Engineer: How does a nanobody grip a site that mixes aromatic rings, positive charges and exposed backbone, spread over helix, strand and loop? The target is a PadR family transcriptional regulator from the DPANN group.

Target sequence: MANKRGRVVGSLIRDNVVELLYFMEKSHAYEIAKTYKKVFGPISIRSVYYNLKKGQELGIFEVKEIQKVEGNFSWGSTAQRICYGLTDKAEPKINPKLKDIITKARSN

Starting nanobody: DVQLQESGGGLVQAGGSLRLSCAASGSILSFIEVGWWRQAPGKEREFVARIIDGGPPDLADSVKGRFTISIDSAENTLALQMNRLKPEDTAVYYCFAVGDLSYWGQGTQVTVSS

Modelled complex:
Amino acid sequence: MANKRGRVVGSLIRDNVVELLYFMEKSHAYEIAKTYKKVFGPISIRSVYYNLKKGQELGIFEVKEIQKVEGNFSWGSTAQRICYGLTDKAEPKINPKLKDIITKARSN
Amino acid sequence: DVQLQESGGGLVQAGGSLRLSCAASGSILSFIEVGWWRQAPGKEREFVARIIDGGPPDLADSVKGRFTISIDSAENTLALQMNRLKPEDTAVYYCFAVGDLSYWGQGTQVTVSS
């Protein structure tokens, strides 16, 4: 077995998430999916979540913050917003055209 | 707000069985991940079992072959069947779900006596 396979579709999605997180700095899976859709086209929240988990395993992403979320939790439940960001191992391409697009996408 | 509520905990002798259930206020099938974590006294919360949509059940090595996780879509519940229980399984067990946020239940106590 000489080398790993070349890039696959999931790898492309993960590269796009790397670009998003470079400019967003940190974000939750739902916001990443919303922004991804506006910048790169259709994607499911599940695909984003899978790529975040896989990227954590690969050391590309890490949890930057866990925010407790207040709400009406009469059952004693709690909720958290888990914000992901890049590690030093990530290799963003840093496409400057994406900065303005991402900033605009987040505002709406 | 999404809410989760565990039930089925209690005291059981070693070698025994318990079935935990987690009710959700929203559709259990709408979550991208559902699962169980546990926390023993003085320890950090540890992973037990999960189902990620589109994938097979994933269980911690310490419980493989003894625990089974399943979704009952008709009852809108997540279940954890725990067999051949050991004293080291003693912990508070938490239902966990990932959707727009990560949600935790209040927890249910499982105590396994020798």

Analyst: It needs to match both the shape and the polarity of each part. All structures and outcomes here are computed predictions, unverified by measurement. Numbering is sequential along each chain, not by an antibody scheme.

Engineer: What does Y103E in CDR3 do to binding?

Analyst: Negative, and predicted to be strongly so. The binder's Y103 rests against A79 on the target's strand, and with glutamate no reliable complex emerges. A carboxylate probably makes a poor partner for that nonpolar methyl group.

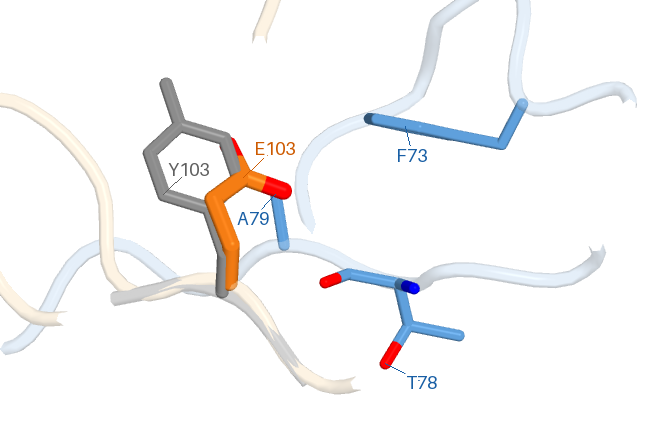
Y103E overlaid on the earlier pose near target F73, T78 and A79, with the old side chain gray, the new orange and the target's residues blue. Only one of the repeated predictions is pictured each time, with dashes for its possible hydrogen bonds; the description keeps to bonds found in a majority of the models.

Engineer: Would G99K, L101R and Y103F together make the binder better?

Analyst: Probably not; the candidate looks far worse and has no dependable pose. In the baseline, G99 has no steady partner, L101 lies against target V69, Q80 and R81, and Y103 meets target A79. Arginine beside R81 could be repelled, but no substitution is isolated.

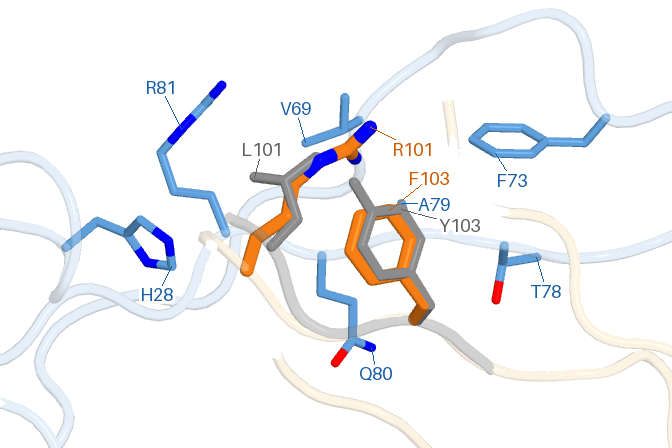
L101R and Y103F overlaid on the earlier pose near target V69, A79, Q80 and R81.

Engineer: Characterise the effect of S102D.

Analyst: Favourable: predicted binding improves, making this the baseline. Serine already pairs its backbone with target Q80 and touches I82. Aspartate keeps both, packs against Q80, and adds hydrogen bonds to target H28 and the I82 backbone, plausibly securing CDR3 along the strand. Elsewhere, binder I52 gains contact with target Y49, while binder L101 loses Q80.

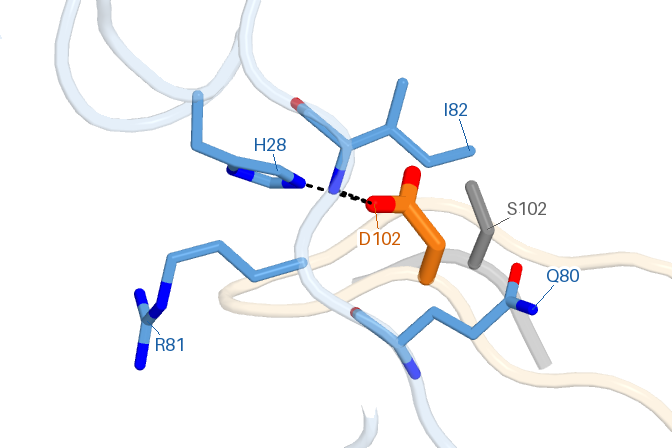
S102D beside target H28, Q80, R81 and I82.

Engineer: What's the effect of L29E and F31L in CDR1, with D53W in CDR2?

Analyst: Positive, in the prediction, and all three carry forward. Positions 29 and 31 have no steady contact before or after. D53 packs against R46 on the target's helix, whereas tryptophan only grazes it, and binder D1 loses a hydrogen bond to the target's N72 backbone. These contacts don't explain the gain.

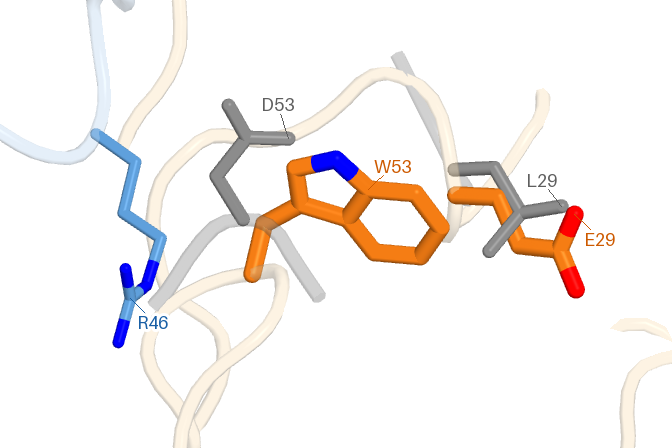
D53W and L29E with target R46.

Engineer: Would L101N improve the binder?

Analyst: Probably not; it looks far worse. Leucine's packing against target V69 and R81 gives way to a hydrogen bond with R81. That bond apparently cannot replace nonpolar contact with the valine and the arginine's hydrocarbon stem.

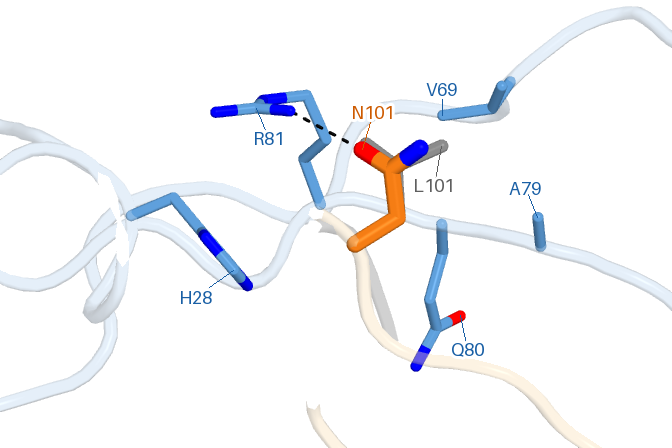
L101N beside target V69, Q80 and R81.

Engineer: How would you characterise P56D in CDR2?

Analyst: Neutral: predicted binding is about the same, so the baseline stays. Neither residue steadily touches the target, which may be why the added charge matters little.

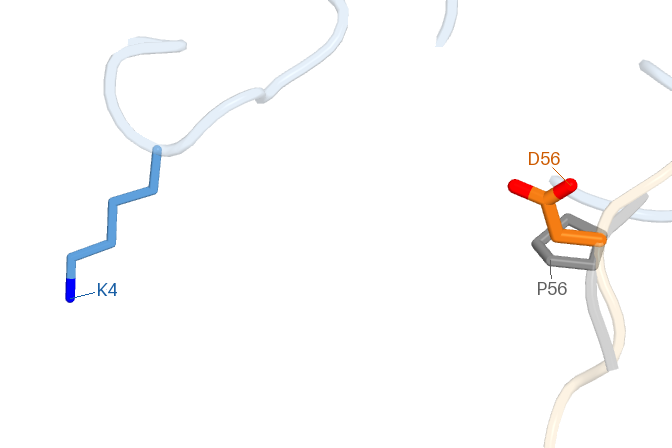
P56D with target K4.

Engineer: And F96V?

Analyst: Negative, by a large predicted margin. F96 in CDR3 only brushes target I82, yet valine leaves no convincing pose. So light a contact hardly explains that; the ring may also support the binder's own loop.

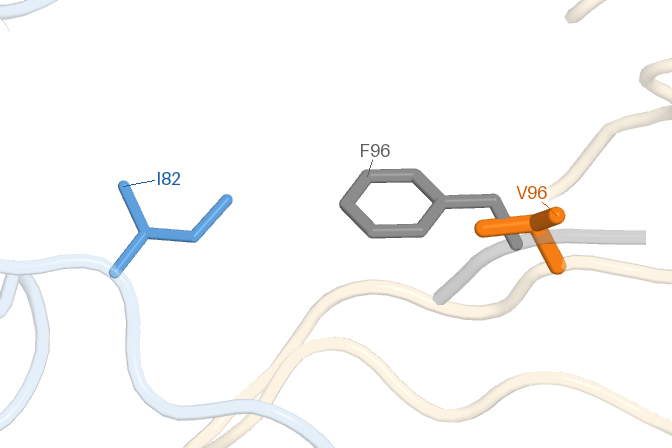
F96V beside target I82.

Engineer: Would F96I, V98E and D102F make a better binder?

Analyst: Probably not; it looks far worse, with no settled placement. The candidate removes the ring near target I82, puts charge where V98 meets target Y49, and gives up the carboxylate that bonds to target H28. Any of these could contribute.

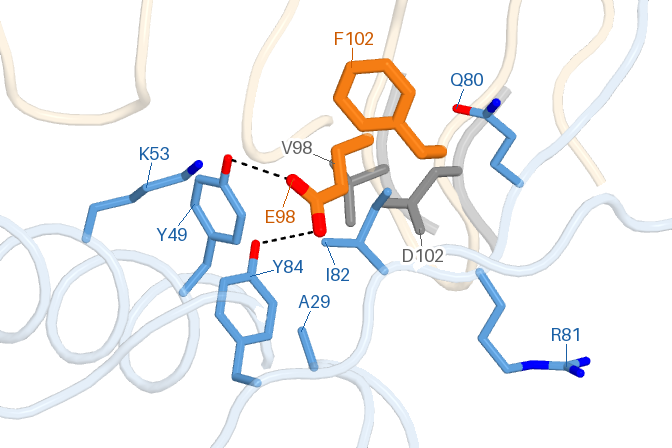
D102F and V98E among target Y49, K53, Q80 and I82.

Engineer: Characterise Y103L.

Analyst: Unfavourable: modelled binding suffers greatly. Leucine touches target A79 just as tyrosine does, so the contacts leave the loss unexplained. Perhaps the broad, flat ring supplies a fit that hydrophobicity alone cannot.

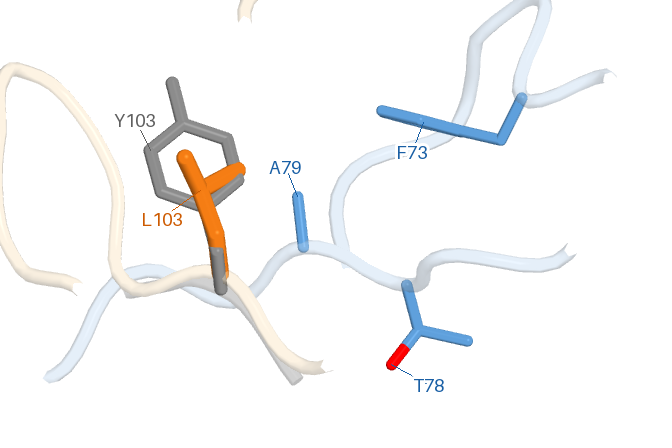
Y103L beside target F73, T78 and A79.

Engineer: What's the effect of P56H?

Analyst: Neutral, as predicted, so proline stays. Histidine, like proline and aspartate, finds no lasting partner on the target, suggesting a tolerant position outside the interface.

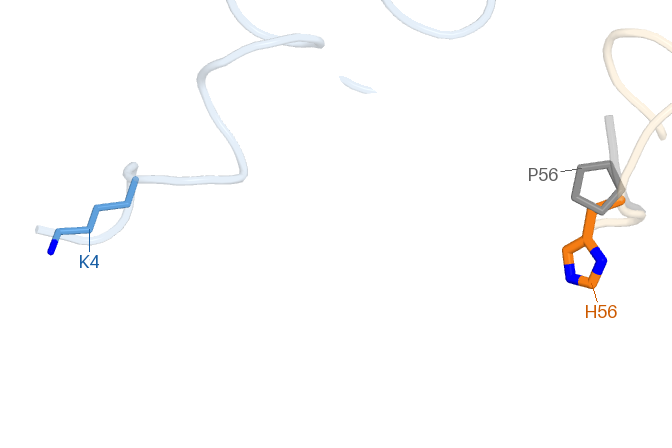
P56H with target K4.

Engineer: Would G54A and G55F in CDR2, combined with Y103L, help?

Analyst: Probably not; the candidate looks far worse and its placement is uncertain. Neither glycine has a steady target contact in the baseline. Y103L, facing target A79, is damaging alone and could account for the result, so we learn little about the other substitutions.

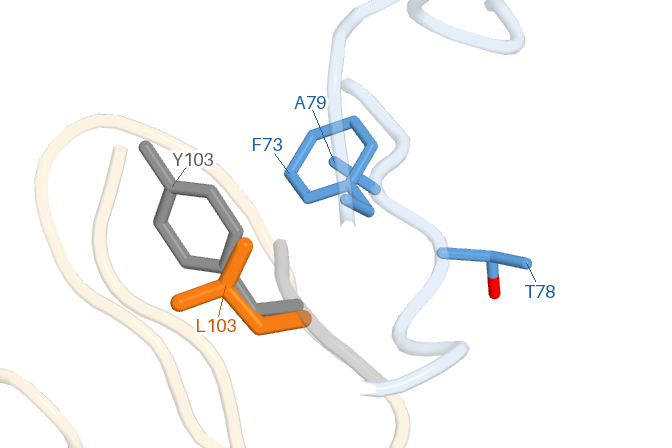
Y103L in this combination, near target F73, T78 and A79.

Engineer: Characterise G99Y, L101I and D102E together.

Analyst: Unfavourable: expected binding falls sharply, with no trustworthy pose. Tyrosine adds bulk where glycine skims target H28 and Y30, isoleucine reshapes the contact with target V69 and R81, and glutamate lengthens the side chain reaching H28. CDR3 may no longer fit, though the blame can't be divided.

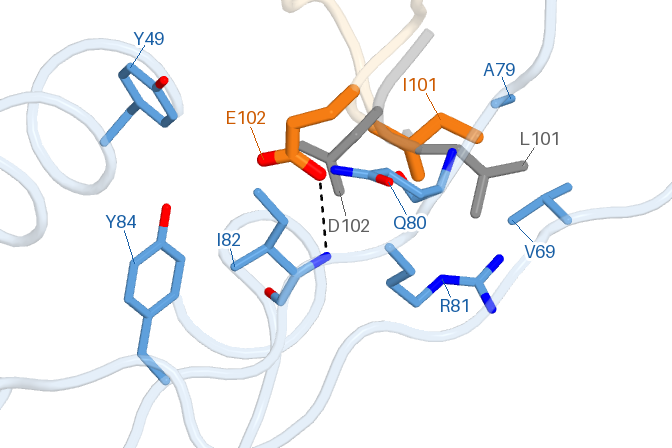
D102E and L101I among target V69, Q80, R81 and I82.

Engineer: What does Y103V do?

Analyst: Negative, heavily so in the model. Tyrosine's packing on target A79 dwindles to glancing contact with S77, T78 and A79, and binder W104 loses its hydrogen bond to target Q80. Valine seems too short to fill the space, which may unsettle its neighbour.

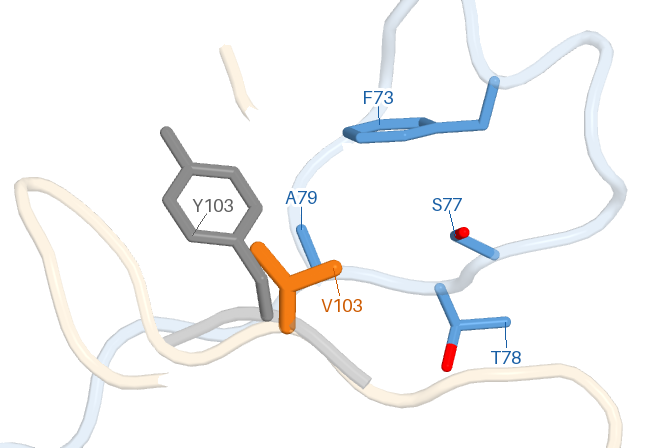
Y103V beside target F73, S77, T78 and A79.

Engineer: Would G55F alone make the binder better?

Analyst: Probably, yes, and it joins the baseline. Where glycine has no steady contact, phenylalanine lies against R46, S47 and Y50 on the target's helix, and binder I52 also reaches Y50. The ring likely covers exposed helix surface, a benefit that its companions in the earlier combination presumably mask.

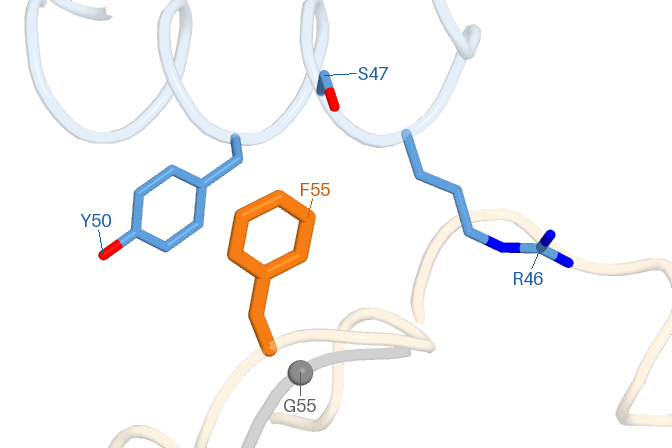
G55F beside target R46, S47 and Y50.

Engineer: Characterise E29Y, F55P and Y103L together.

Analyst: Unfavourable: predicted binding is far weaker, without a reliable complex. In this baseline E29 makes a backbone hydrogen bond with target R46. Proline removes the ring covering the target's helix, and leucine repeats a harmful substitution opposite target A79, so E29Y's own effect is unknown.

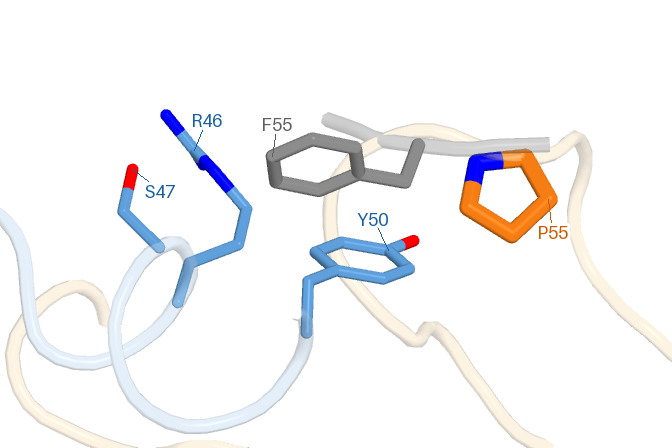
F55P beside target R46, S47 and Y50.

Engineer: What's the effect of D102N?

Analyst: Negative: modelled binding is weaker. Asparagine keeps the same hydrogen bonds and packing with target H28, Q80 and I82, so the contacts don't explain it. Aspartate's charge may strengthen the H28 interaction or suit nearby target R81, which would also fit its advantage over serine.

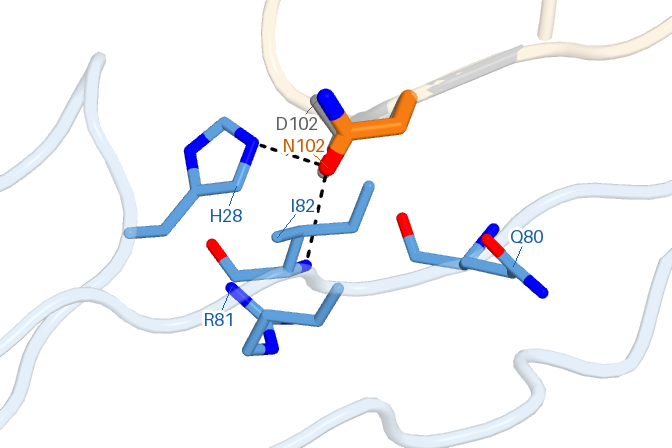
D102N beside target H28, Q80, R81 and I82.

Engineer: Would L101I alone be an improvement?

Analyst: Probably not; it looks far worse. Isoleucine still meets target V69 and R81, but the backbone hydrogen bond from binder framework L4 to target S77 disappears. Branching closer to the backbone may shift how the nanobody sits.

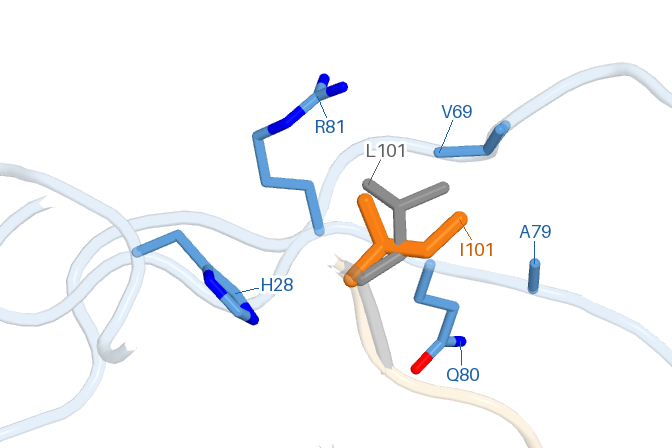
L101I beside target V69, Q80 and R81.

Engineer: Characterise E33Y, W53Y and G99Y, one in each CDR.

Analyst: Unfavourable: computed binding suffers badly, and no clear pose remains. In the baseline, E33 packs against and hydrogen-bonds to target Y49, W53 now rests on target R46, and G99 skims target H28 and Y30. Crowding or loss of the Y49 bond is plausible, but neither is isolated.

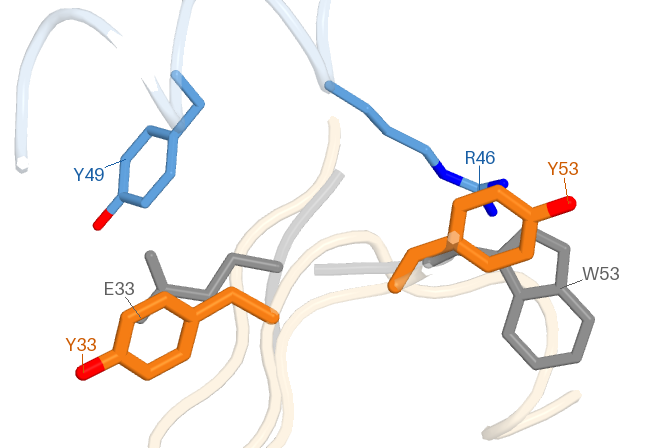
E33Y and W53Y beside target R46 and Y49.

Engineer: What does I52T in CDR2 do?

Analyst: Negative, with a large predicted loss and no credible placement. Isoleucine lies against target Y49 and Y50. Smaller, polar threonine probably covers those rings poorly.

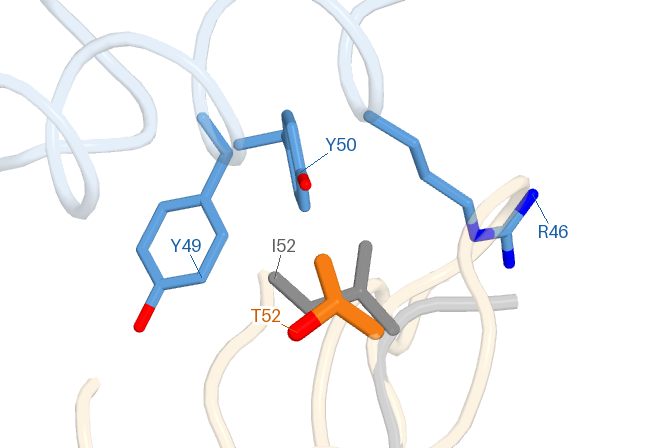
I52T overlaid on the earlier pose near target R46, Y49 and Y50.

Engineer: Which candidate is best overall?

Analyst: The one carrying L29E, F31L, D53W, G55F and S102D. Its predicted binding is far better than the starting design's, and its interface is modelled with confidence.

Its sequence: DVQLQESGGGLVQAGGSLRLSCAASGSIESLIEVGWWRQAPGKEREFVARIIWGFPPDLADSVKGRFTISIDSAENTLALQMNRLKPEDTAVYYCFAVGDLDYWGQGTQVTVSS

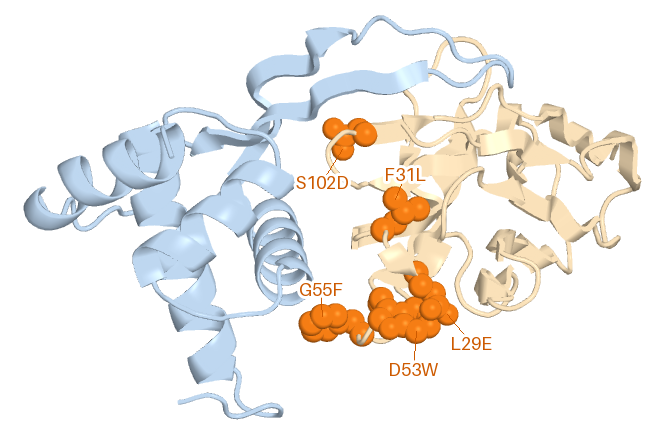
The final complex, with the target pale blue, the binder pale orange and side chains that differ from the start as orange spheres.

Engineer: What does this target want from a binder?

Analyst: Along the target's strand, the predictions favour backbone pairing through binder positions 102 and 104, with leucine at 101, aspartate at 102 to reach target H28, tyrosine at 103 and phenylalanine at 96. Over the target's helix, they favour nonpolar cover from binder I52 and F55, alongside I32, E33 and V98, which meet target Y49. The binder's framework also lies against the target's F73 and W75 loop, though no substitution there tests its importance.

They disfavour polar replacements at binder positions 52 and 101, nonaromatic ones at 96 and 103, and loss of the charge at 102. Position 56 looks tolerant, but within the interface even exchanging leucine for isoleucine can carry a large predicted cost.